Side-chain substitutions in a minibinder against a Bacillota transcriptional repressor

The starting design is a helical minibinder of 90 residues that rests its second and third helices against a transcriptional repressor from Bacillota. The target sequence may be just one domain of that protein.

Target: MRRIDNKEIFSKHGIKNTKQRNVILDILKKTDSPITAEEIFIRSQDSNVNMNFSTVYRILNTFVLKDIAIKTSIGEDDKNLYELNMEEHSHYLICLSCKKMIKIGHCPLEEYESQIQRNTKFHIIGHKLEIHGYCPECIEEDMYENKN

Starting design: MSEEAKKLKREIRRLLKEAERLMKKLKRKGGKSSDKDSKKEVRHLKRVLRRFKKEAYEALKDDVPVKELKQYIRAFKLIIEKYRKKLKKM

Computed backbone of the complex, before any changes:
């Protein structure tokens, strides 16, 4: 997503290309780590585009709903962090016993999605993949208990 | 209006006054600074505060959700922190 033109991102995700949305998307593209809406608002004031604080929240909510951005909630203060949705990193292994989550690096579904898009004419914007199982620690513990 | 909302609105008013006080301090010290980057940052923070103040004053008049009041408080605290950090460097 970071290298894709903003116009193409907005078209792919079904939203209008506006100056305000471009300002916020550019800020998200330049940021290496998740950031708050408050920091995005402060940075947006470097542009010549008028940007109210409430507008920043509204656009970020739209970006999350359209899978352009990911929102992470921190603590009890309703503090939210935002970052680009880097589609190629949506894969997790989840241990059903200890609830450990491990991120899978490379996406095996990229070519398959291209085939589905050609065959169905769907405009595919991404996917989520959760693989459920048991981590080595839980498997080792279970095997030990069974041998006893 | 809830007691929590009244408390949060009072805090927003206090933070607004603090931000204005820090901006005045920076303005006085900025007249002595020759650093172009420091002057740019002060102008930027002034733009941020002016736009944020206008929106925050409108929110103080309206019956806004407690969640929105908390968002304003976090933004004011971040702006004040940036002003304080800039003052230390000067």
């Amino acid at each position: 997503m970071r290298r894709i033109d903003n116009k193409e991102i907005f078209s792919k995700h079904g939203i209008k290309n506006t100056k305000q949305r471009n300002v916020i998307l550019d800020i998200l593209k330049k940021t290496d780590s998740p950031i708050t809406a408050e920091e995005i608002f402060i940075r947006s004031q470097d542009s010549n585009v008028n940007m109210n604080f409430s507008t920043v929240y509204r656009i970020l909510n739209t970006f999350v709903l359209k899978d352009i951005a990911i929102k992470t909630s921190i603590g009890e203060d309703d503090k939210n962090l935002y970052e680009l949705n880097m589609e190629e990193h949506s894969h997790y292994l989840i241990c059903l016993s200890c609830k450990k989550m491990i991120k899978i690096g490379h996406c095996p579904l990229e070519e398959y999605e291209s085939q589905i898009q050609r065959n169905t004419k769907f405009h595919i914007i991404g996917h989520k993949l959760e693989i459920h199982g048991y981590c080595p620690e839980c498997i080792e513990e279970d095997m030990y208990e069974n041998k006893n | 209006m809830s007691e929590e909302a009244k408390k949060l609105k009072r805090e927003i008013r206090r933070l607004l006054k603090e931000a204005e006080r820090l901006m005045k301090k920076l303005k006085r010290k900025g007249g002595k600074s020759s650093d172009k980057d420091s002057k740019k940052e002060v102008r930027h923070l002034k733009r941020v505060l002016r736009r944020f103040k206008k929106e925050a004053y409108e929110a103080l008049k309206d019956d806004v959700p407690v969640k929105e009041l908390k968002q304003y408080i976090r933004a004011f605290k971040l702006i004040i922190e940036k002003y304080r950090k800039k003052l230390k460097k000067m």

The binder covers a hydrophobic patch formed by target F41, I42 and F53, using V48 and F52 from helix 2 and Y72, A75, L78 and I79 from helix 3. Polar contacts surround the patch. On helix 2, H44, R47 and R51 hydrogen bond to the target stretch from I42 to N50, and E55 bonds to target F53 and S54. On helix 3, Q71 lies against target F53 and Y57, while R74 and K82 form salt bridges with target E38 and E39, respectively.

Nothing here is measured: every structure and every effect on binding comes from a prediction model. Each step is made on, and compared with, the best design so far, which I call the reference.

1. V48A is predicted to be strongly deleterious. Binder V48 sits against target I42 and Q45, and with alanine there the model cannot place the binder reliably. Removing the valine's methyl groups probably leaves a gap that nothing in this particular design makes up for. The starting design remains the reference.

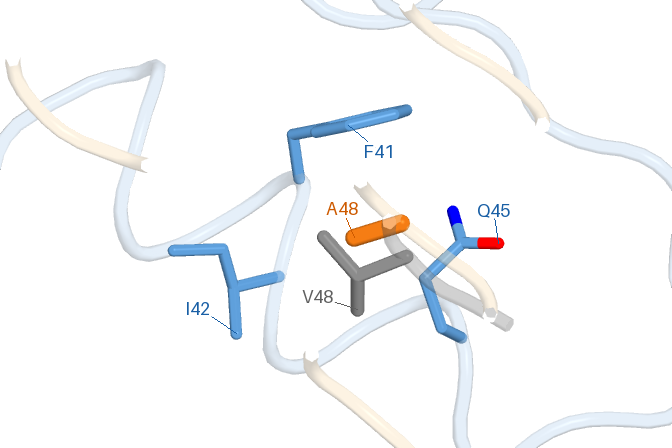
V48A beside target F41, I42 and Q45, with the old side chain in gray, the new one in orange and target residues in blue. Only one of the repeated predictions is pictured each time, with dashes for its possible hydrogen bonds; some don't hold up in repeat predictions, and the text doesn't count them.

2. With R74K and L78N together, predicted affinity decreases. Lysine at binder position 74 keeps the hydrogen bonds to the backbone of target D77 and D78, but loses arginine's salt bridge to E38 and its packing against E38 and K79. Binder N78 hydrogen bonds to target E38, whereas leucine lay across E38, E39 and I42. Both the shorter cation and the loss of hydrophobic cover are plausible costs, and neither is carried forward.

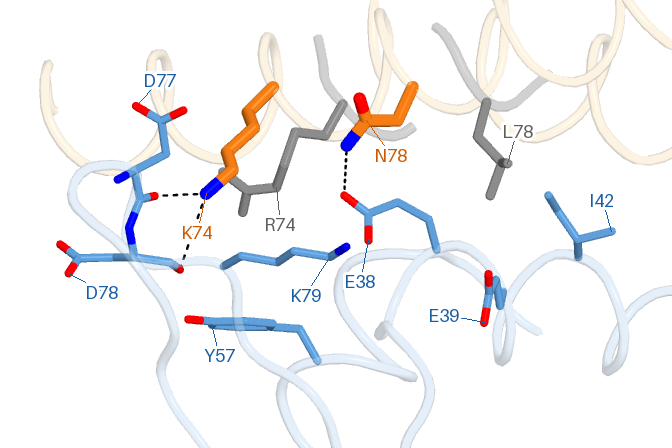
R74K and L78N with target E38, E39, I42, Y57, D77, D78 and K79.

3. The combination R51E, F52K and E55Q is much less likely to bind, by the model. No dependable complex emerges, so only the old contacts are informative. Binder R51 bonds to target Q45 and N50, F52 touches F41 and F53, and E55 accepts hydrogen bonds around F53 and S54. The variant reverses one charge, puts another against aromatic rings and neutralizes a good acceptor. Any of these could be responsible, and all are dropped.

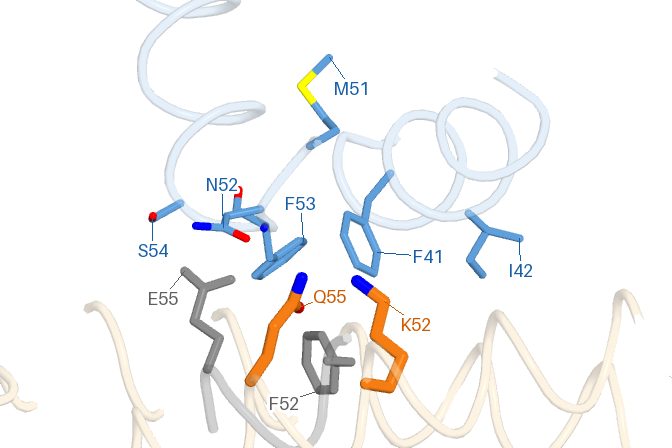
E55Q and F52K near target F41, N52, F53 and S54, with the variant laid onto the earlier design's pose.

4. G31A, H44D and R47K bring a large decrease in predicted affinity. The binder's placement again becomes uncertain. Binder G31, in helix 1, has no regular contact with the target, but H44 bonds to target D46 and the I42 backbone, and R47 bonds to the Q45 backbone. An aspartate facing D46 could be repelled, although this step cannot separate that from the other changes. The reference stays as it is.

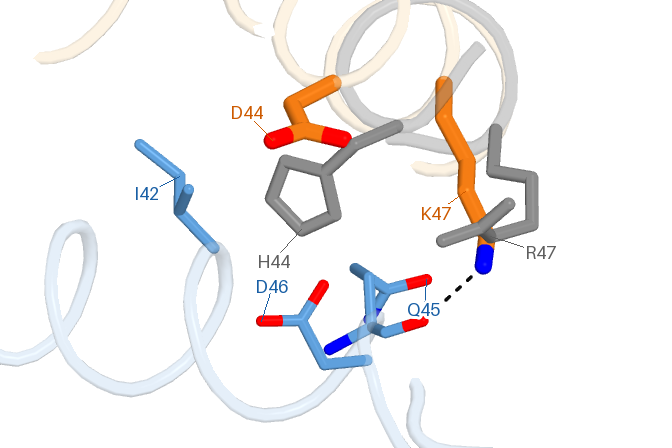
H44D and R47K alongside target I42, Q45 and D46.

5. H44N on its own is predicted to be deleterious. Asparagine can mimic some of histidine's hydrogen bonding, yet here it makes no lasting contact, giving up both the bonds and the packing against target Q45 and D46. Binder position 44 seems to need enough bulk to fill the space against this target helix. Histidine stays.

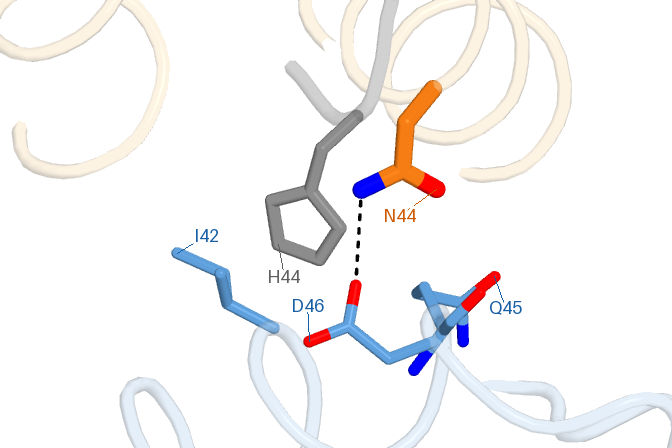
H44N with target I42, Q45 and D46.

6. K82A is predicted to be neutral. Binder K82 pairs with target E39 and touches I42, while alanine reaches neither. A salt bridge at the edge of an interface often earns little, since water already solvates both charges well, and that may be the case here. With nothing gained, the reference keeps its lysine.

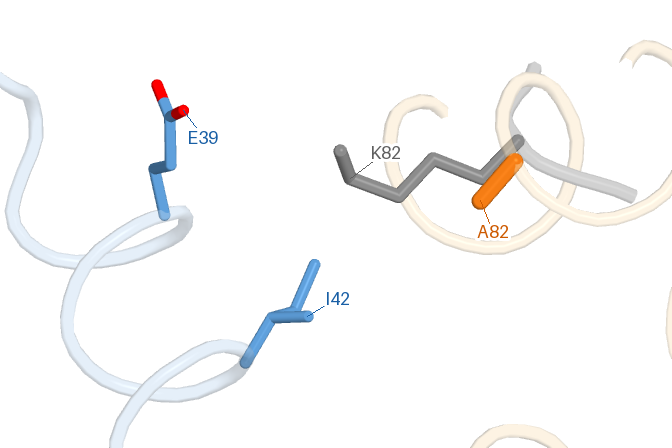
K82A next to target E39 and I42.

7. Q71R makes the design more likely to bind, by the model. Arginine preserves glutamine's contacts with target F53 and Y57 and adds a salt bridge to D78. Nearby, binder R74 gains a hydrogen bond to target Y57. The likely advantage is that one long side chain can lie along the aromatic rings and still deliver a positive charge to the acidic loop. This variant becomes the reference.

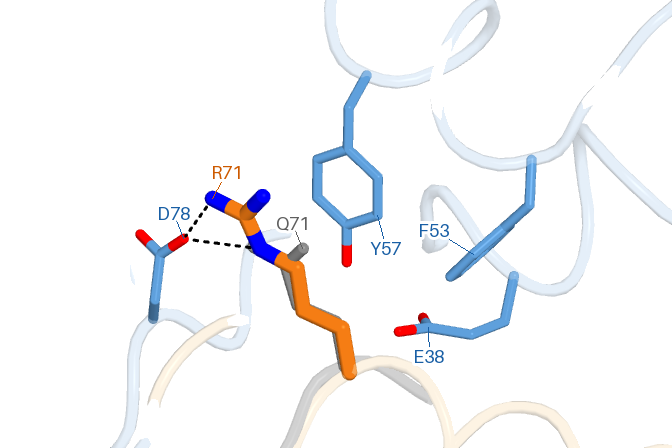
Q71R among target E38, F53, Y57 and D78.

8. Pairing V48A with K82Y is predicted to be beneficial. Binder A48 loses valine's contacts, but Y82 lies against target I42 and Q45, the same residues valine touched, and hydrogen bonds to D46 in place of the E39 salt bridge. Binder A75 and I79 gain contact with target F41, while F52 loses it and H44 gives up some of its hold on Q45 and D46. Since V48A alone fares so poorly in step 1, the tyrosine may be compensating for it, though R71 is now present too. Both substitutions enter the reference.

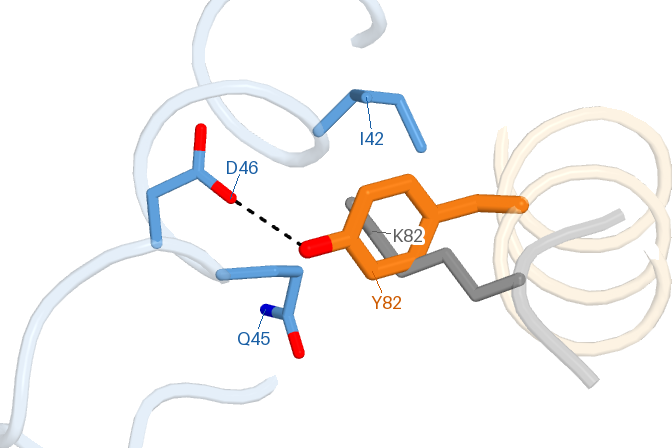
K82Y with target I42, Q45 and D46, the old binder laid onto the new pose.

9. Predicted affinity decreases sharply with R51K. In the reference, binder R51 rests against target N50 and hydrogen bonds to it. With lysine, the model finds no convincing arrangement of the two chains. The charge is unchanged, which suggests that arginine's reach and its flat guanidinium group, able to donate bonds in several directions, are what count. R51 is retained.

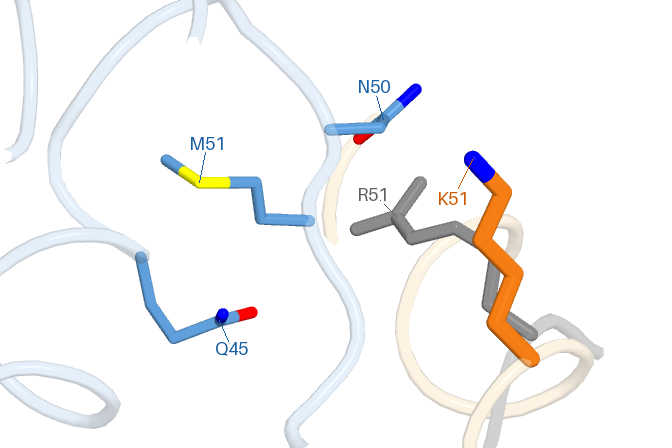
R51K near target Q45, N50 and M51.

10. R71Q, I79V and R84K are together predicted to be strongly deleterious. The resulting complex is too uncertain to read. Glutamine at binder position 71 undoes step 7, removing the charge that pairs with target D78. Valine shortens binder I79, which touches target F41, I42 and Q45, whereas binder R84 has no consistent contact to lose. The first two are the likelier causes, but their shares are unknown, and the set is discarded.

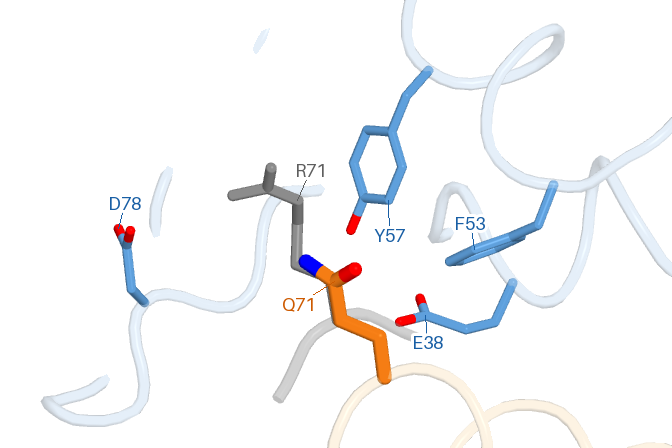
R71Q with target E38, F53, Y57 and D78.

11. For Y82W, predicted affinity increases. Tryptophan stays against target I42 and Q45 but loses tyrosine's hydrogen bond to D46, which now forms a salt bridge with binder K86. Binder R71 and Y72 also pick up contact with target F53. The larger ring and these adjustments elsewhere could each contribute, and the hydroxyl's bond to D46 appears dispensable. W82 goes into the reference.

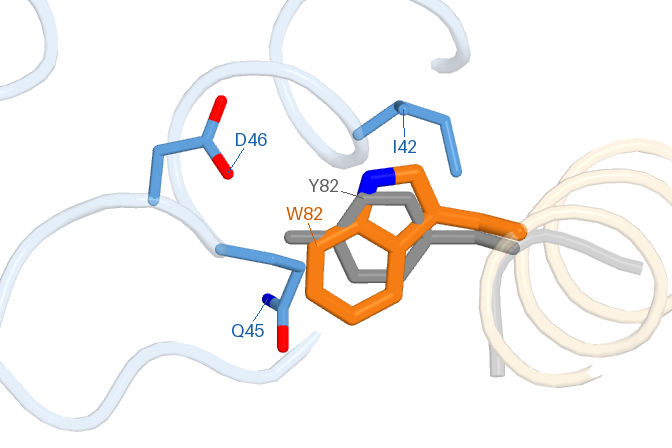
Y82W beside target I42, Q45 and D46.

12. H44I, F52I and W82Y give a design that is more likely to bind, by the model. Binder H44 is by now bonding only to the target Q45 backbone, whereas I44 fits against I42, Q45 and D46. Binder F52 has drifted out of contact, and I52 restores packing with target F41 and F53. Y82 touches target I42 and E39 and bonds to E39, a different partner from before. Binder K40 also gains a salt bridge to target D46, though A75 and I79 lose F41. Better hydrophobic fit along helix 2 is a reasonable explanation, but no substitution is isolated, so this does not show that tyrosine beats tryptophan. All three are carried forward.

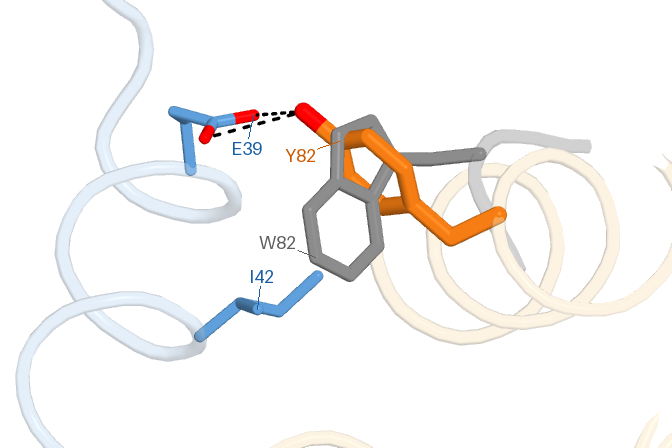
W82Y with target E39 and I42, the old binder laid onto the new pose.

13. R51N is predicted to be deleterious. Binder R51 here bonds to target Q45, while asparagine bonds to N50 and touches N52, and the binder shifts position. Binder K40 and R47 find new partners at target N48 and N50, but K40 loses its salt bridge to D46, and I44 comes away from I42 and Q45. As in step 9, arginine seems to help hold helix 2 in place, so it stays.

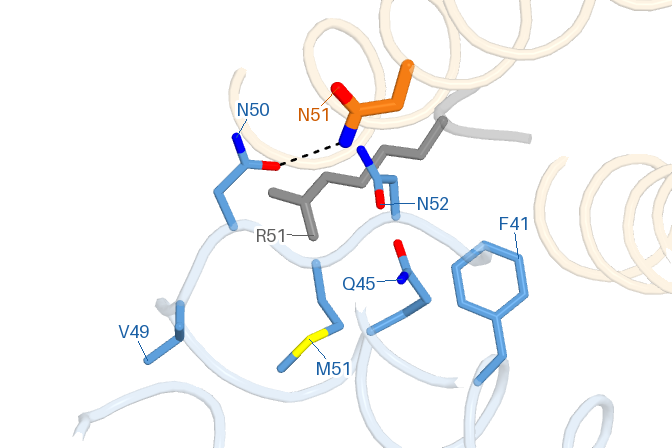
R51N amid target F41, Q45, V49, N50, M51 and N52.

14. K40R leaves predicted affinity about the same. Either residue at binder position 40 forms the salt bridge with target D46. In contrast to position 51, this site appears to accept either cation, and the reference keeps lysine.

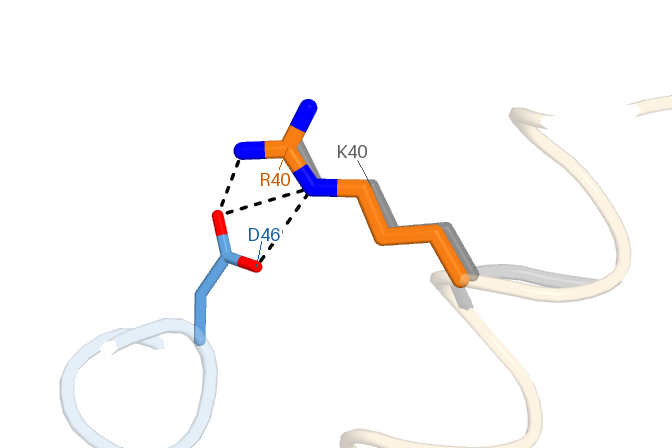
K40R with target D46.

15. With D37A and Y72F, the design is far less likely to bind, by the model. Binder position 37 makes no regular target contact as either residue. Binder Y72 touches target F53, but phenylalanine does not. Other contacts rearrange, with binder A48 and R51 meeting target F41 while binder I44 leaves Q45 and K67 leaves D78. These changes do not readily explain so large a drop, or show which substitution causes it. Neither is kept.

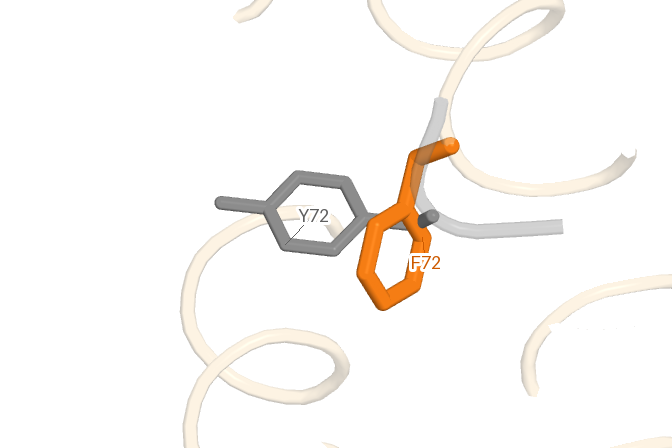
Y72F with the old binder laid onto the new pose and no target residue close enough to be drawn.

16. L45M is predicted to be highly deleterious. Binder L45 only grazes target I42, and methionine makes no persistent contact. Its neighbor I44 loses target I42 and D46, and the salt bridge from binder K40 to D46 breaks, despite some new contacts from binder A48, R51 and I79. Leucine may support the interface indirectly, by positioning helix 2 in a way that the unbranched, more flexible methionine does not. The reference is unchanged.

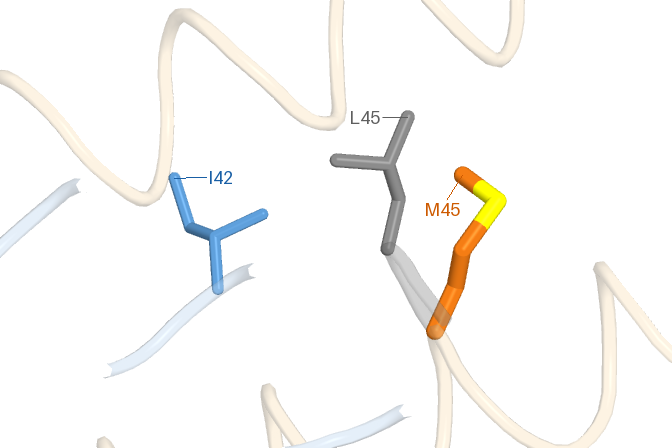
L45M near target I42.

The best design overall is the one from step 12, which differs from the start by H44I, V48A, F52I, Q71R and K82Y. The model is confident in its interface and rates it much more likely to bind than the starting design.

Final design: MSEEAKKLKREIRRLLKEAERLMKKLKRKGGKSSDKDSKKEVRILKRALRRIKKEAYEALKDDVPVKELKRYIRAFKLIIEYYRKKLKKM

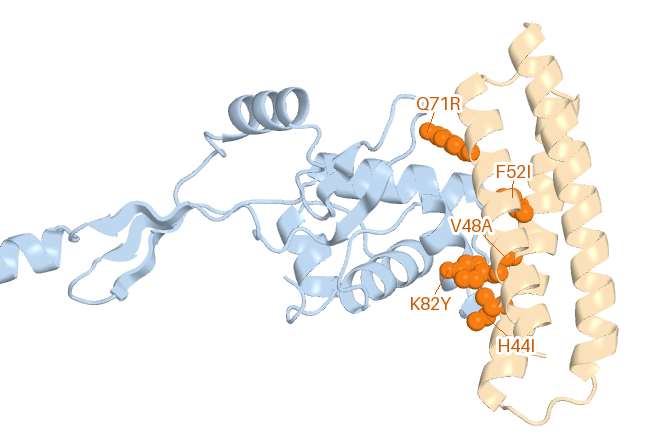
The whole final complex, with the target in pale blue, the binder in pale orange and the side chains that differ from the start as orange spheres.

For this target, the predictions favor close hydrophobic cover of F41, I42 and F53. In the best design that comes from binder I44, I52, Y72, A75, L78 and I79, with L45 apparently supporting it. An aromatic residue at binder position 82 is also favored, and alanine at 48 succeeds only in designs that have both that ring and R71.

Around the patch, the predictions favor arginine at binder position 71, to span target F53, Y57 and D78, and at 51, to reach Q45 or N50. Binder R74, facing target E38 and the D77 to K79 loop, and E55, bonding around S54, are worth keeping, though they are only changed in combinations. Either lysine or arginine serves at binder position 40 opposite target D46, while the original salt bridge to E39 looks optional.

The predictions argue against asparagine at binder positions 44 and 51 and, less directly, against charged or polar residues at 52 and 78. Conservative substitutions need care too, since R51K and L45M each carry a large predicted cost.